# A nanobody against a bacterial carrier domain-containing protein

Target, a carrier domain-containing protein from Bacteria: MSPNDLKLRDLLVEILLIDDEQYRDENGPDAIETWDSLAMVRIAMAVEEAFGYGMTPEEMVSLDSIGDIKAILRAHDTRFDG

Starting nanobody (both chains numbered sequentially): QVQLQESGGGLVQAGGSLRLSCAASAAISDNWAMGWYRQAPGKERAAAAAALGEDRSDAADSVKGRFTISRDNAKNTVYLQMNSLKPEDTAVYYCAAVTLGYGGSVYWGQGTQVTVSS

All structures here were predicted, and every binding outcome was computed from them rather than measured.

## CDR2 and the neighboring loops

The first mutant carried A59P in CDR2, where alanine only grazed target M45. The predicted effect on affinity was detrimental, so the starting design remained the template. No reliable pose emerged. Proline may have constrained the backbone next to binder D58, which formed a salt bridge with target R42.

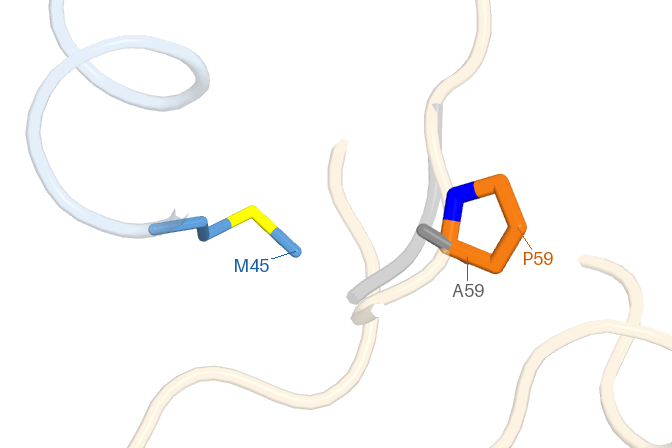
A59P near target M45, with the old side chain gray, the new one orange and target residues blue. Here and below, any dashes link polar atoms that lie close in one sampled model; some don't hold up in repeat predictions, and the text doesn't count them.

V98K and L100V were combined in CDR3. V98 had packed against target V41 and M60, and L100 against target D36, S37 and M40. The pair was predicted to make the nanobody bind far worse and was dropped. The mutant could not be placed with confidence. A charge in a hydrophobic patch and a shorter side chain at 100 were both plausible causes.

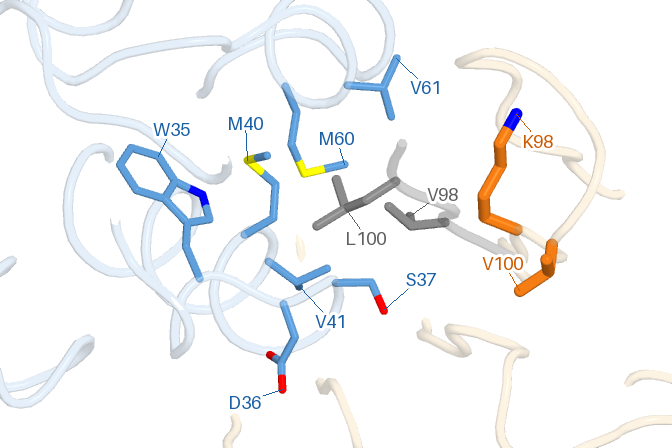
V98K and L100V laid onto the template's pose, near target S37, M40, V41 and M60.

L52Y put an aromatic ring in CDR2, where leucine had rested on target L38. Our calculations indicated that it disfavored complex formation, and leucine stayed. The pose was uncertain, perhaps because tyrosine was too bulky for the space.

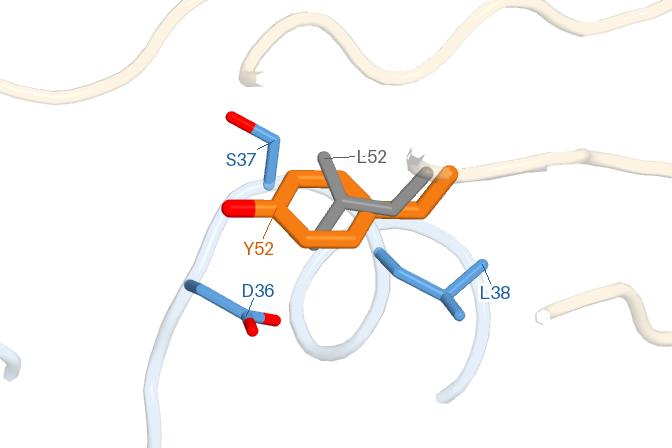
L52Y beside target D36, S37 and L38.

The next mutant paired A33P in CDR1 with L52V. A33 had contacted target S37, and L52 target L38. With these swaps the complex was expected to form less readily, so neither was kept. P33 reached target S37 and V41, and V52 touched target S37 and L38. CDR3 gained contacts with target E58 and V61, but binder L100 lost target D36. The loops may have settled less favorably, though neither swap could be singled out.

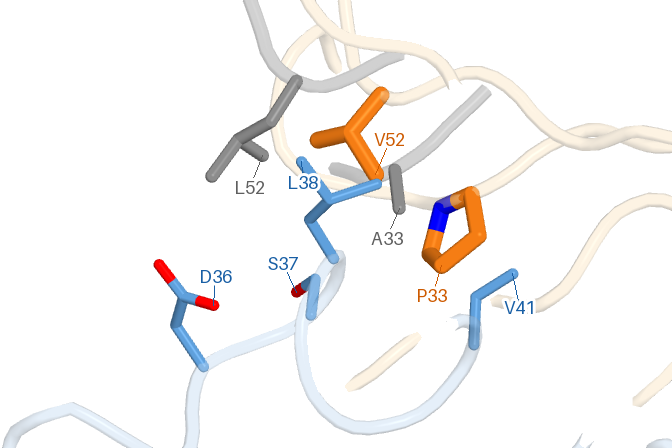
A33P and L52V with target D36, S37, L38 and V41.

L52W placed the largest side chain at the same contact with target L38. It weakened predicted affinity and was set aside. Tryptophan still lay against L38 but found no new partner, suggesting that extra bulk was a burden here.

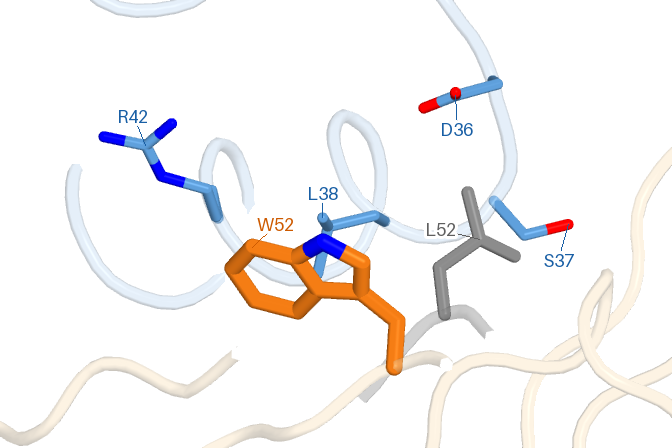
L52W near target D36, S37, L38 and R42.

A33E introduced an acid where alanine had packed against target S37. The computed effect on affinity was detrimental, and alanine stayed. No dependable pose was found. Glutamate was probably too long and too charged for a spot near target L38 and V41.

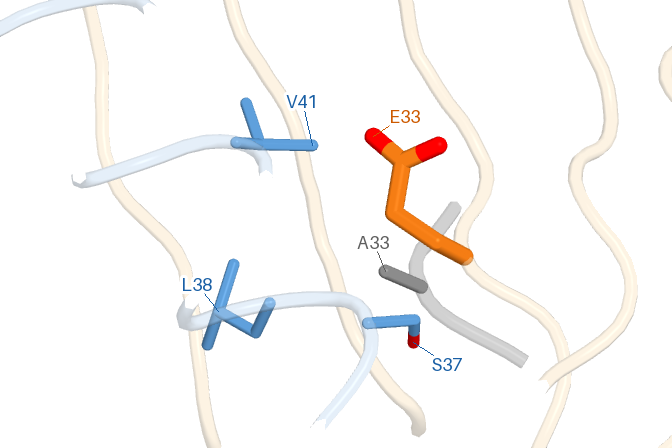
A33E facing target S37, L38 and V41.

## CDR3 beside target S37 and V61

T99P replaced a threonine that only brushed target V61. The mutant was predicted to bind about as well as the template and was not adopted. P99 packed on V61, and both it and binder V98 made backbone hydrogen bonds to target S37. Binder L100 lost its packing on S37, so gains and losses may have canceled.

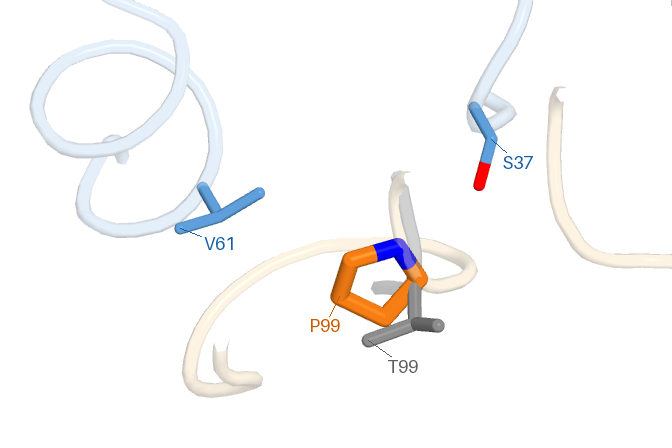
T99P with target S37 and V61.

L100F came with S105E. L100 had lain against target D36, S37 and M40, while S105 had scarcely reached target V61. Our calculations indicated that the pair was roughly neutral toward complex formation, and the template stood. F100 kept the same partners, E105 stayed peripheral, and binder V106 picked up target E58. Position 100 apparently had room for a larger hydrophobic group.

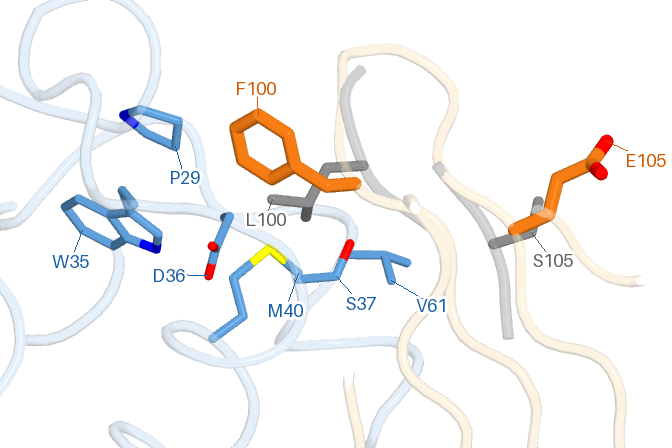
L100F and S105E near target W35, D36, S37, M40 and V61.

T99L exchanged the threonine at the edge of target V61 for leucine. With this swap the complex was expected to form more readily, and the mutant became the template. L99 itself only skimmed target S37 and V61, but binder V98 gained target P57 and V61, and binder L100 gained target W35. The benefit probably came indirectly, through a better-seated loop.

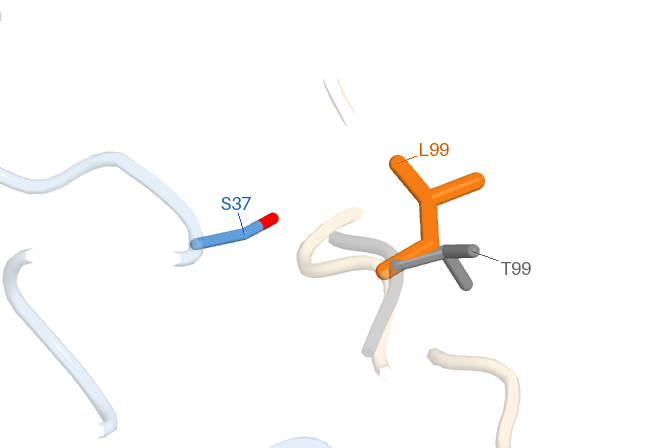
T99L beside target S37.

## CDR2 and CDR3 across the target's helices

L52G removed the side chain that had rested on target L38. It improved predicted affinity and joined T99L in the template. G52 hardly touched L38, but binder A33 now packed there, while binder D58 gained target M45 and binder V98 gained target V41. Contacts from binder Y37, V98 and W108 to target M60, V61 and E58, respectively, were lost. Together with the tyrosine and tryptophan results, this suggested that less bulk at 52 let the surrounding residues fit better.

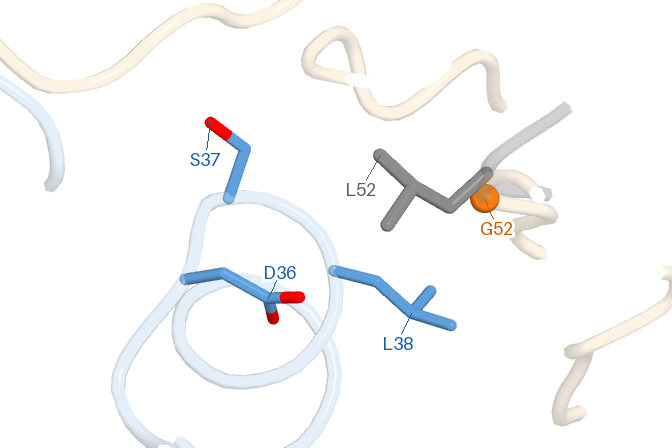
L52G with target D36, S37 and L38.

The reversion L99T was combined with S105Q. Both old residues had lightly touched target V61, and L99 also target S37. The modelled effect on affinity was strongly detrimental, so both swaps were discarded. The new side chains remained marginal. Binder V98 gained target M60, but binder Y37, L100 and V106 lost target P57, P29 and E58, respectively. This fitted a loop-positioning role for L99, although S105Q may have contributed.

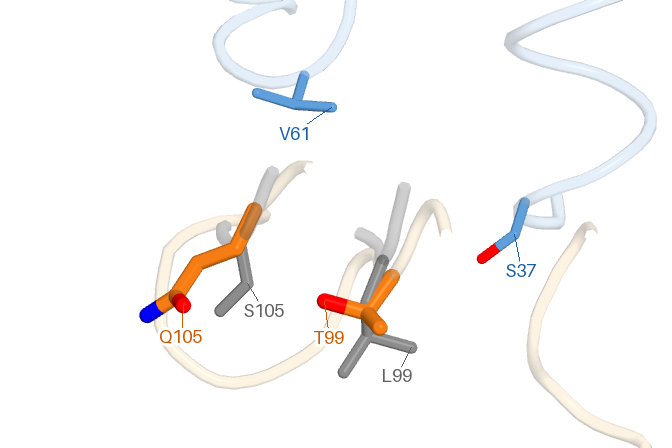
L99T and S105Q near target S37 and V61.

L100S was paired with S105E. By now L100 packed against target P29, D36, S37, M40 and V61 and made a backbone hydrogen bond to S37, whereas S105 just grazed V61. The pair was predicted to make the nanobody bind far worse and was not retained. S100 hydrogen-bonded to S37 but packed only on M40, E105 stayed at the rim, and binder V106 lost target E58. Lost hydrophobic packing was the likelier cause, since S105E had appeared in a neutral mutant, albeit on an earlier template.

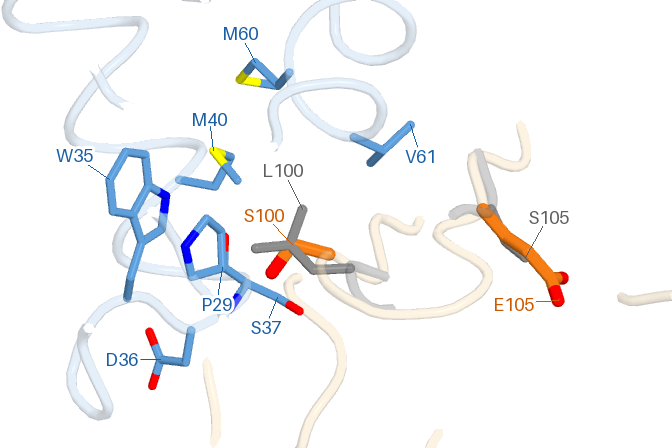
L100S and S105E near target P29, D36, S37, M40 and V61.

G52L and V98F enlarged two residues at once. G52 had made little contact with target L38, and V98 had packed on target V41 and P57. Our calculations indicated that the pair strongly disfavored complex formation, and the template was unchanged. L52 met target D36 and L38, while F98 met target S37, V41 and V61. Binder A33 and D58 lost the contacts gained with L52G, and binder R56 came near the like-charged target R42. New contacts elsewhere, including a backbone hydrogen bond to R42, did not appear to compensate. Renewed crowding at 52 probably explained part of the loss, leaving the share of F98 unknown.

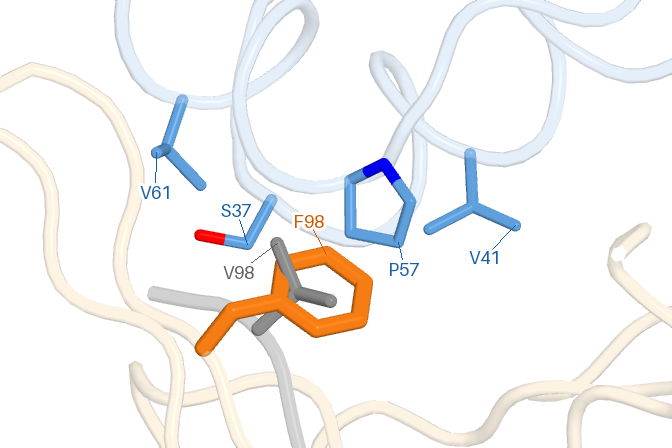
V98F among target S37, V41, P57 and V61.

## Around target S37 and L38

N31S shortened a CDR1 residue that made a backbone hydrogen bond to target S37. The complex was expected to form about as readily, and asparagine stayed. Serine kept the bond, which presumably depended little on the side chain.

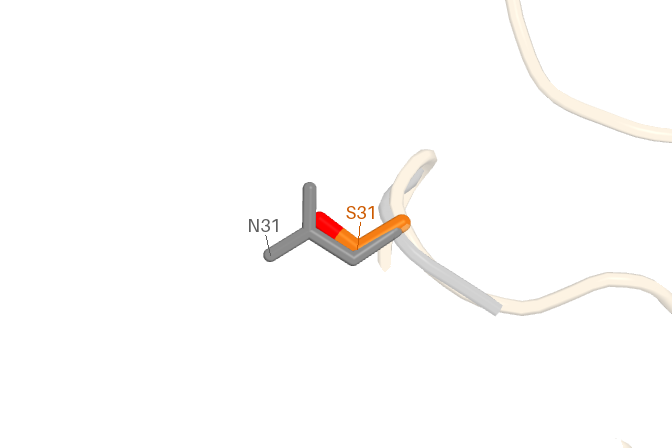
N31S, with no target residue close enough to be drawn.

L100I was combined with G104A. L100 had covered target P29, D36, S37, M40 and V61, while G104 had only brushed V61. The pair improved predicted affinity and was carried into the template. I100 kept those partners and the backbone hydrogen bond to S37, and added target W35. A104 remained marginal, and binder V98 lost target V41. Isoleucine may have fitted the patch better, or alanine may have steadied the loop; neither was tested alone.

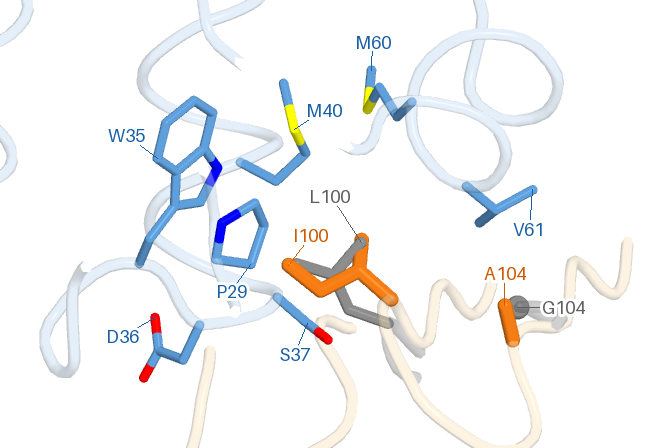
L100I and G104A near target P29, W35, S37, M40 and V61.

G52D came with S105A, at positions that had lightly touched target L38 and V61, respectively. Essentially no effect on affinity was predicted, and the template stood. D52 packed on L38 but sat near the like-charged target D36, possibly offsetting that gain. A105 stayed peripheral, and binder V106 lost target E58.

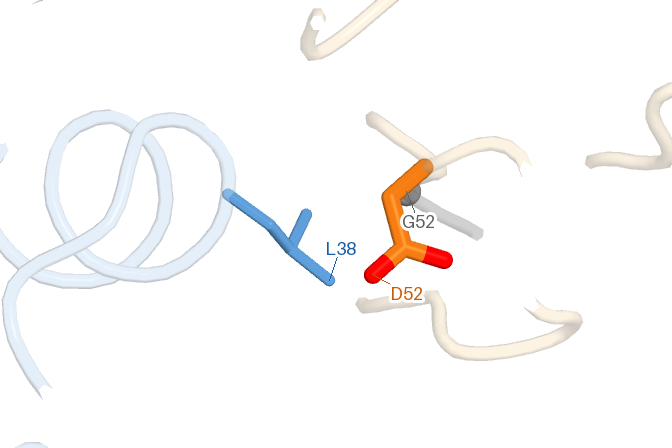
G52D beside target L38.

## What the target wants from a binder

The best design carried L52G, T99L, L100I and G104A. It had a confidently modelled interface and was predicted to bind far better than the start.

Final sequence: QVQLQESGGGLVQAGGSLRLSCAASAAISDNWAMGWYRQAPGKERAAAAAAGGEDRSDAADSVKGRFTISRDNAKNTVYLQMNSLKPEDTAVYYCAAVLIGYGASVYWGQGTQVTVSS

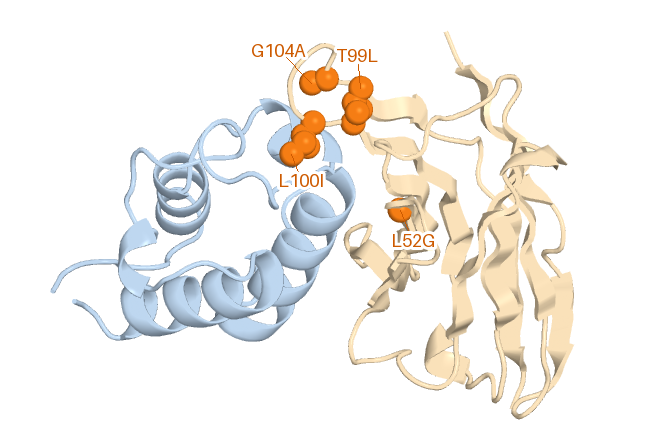
The whole final complex, with the target pale blue, the binder pale orange and side chains that differ from the start as orange spheres.

The predictions favored a sizeable hydrophobic residue at binder position 100, with isoleucine covering target P29, W35, D36, S37, M40 and V61. They favored leucine at 99, apparently for loop shape, and glycine at 52, which let binder A33 reach target L38.

Several unchanged binder residues also carried the modelled interface. R56 and D58 formed salt bridges with target D36 and R42, and A47 and A50 lay against target M45 and V41. Y37, V98, V106 and W108 gathered around target P57, with W108 hydrogen-bonding to target E58. Position 31 accepted asparagine or serine.

The predictions argued against aromatic bulk at 52, glutamate at 33 and proline at 59. Lysine or phenylalanine at 98 and valine or serine at 100 also looked best avoided, though each was tested only alongside another swap.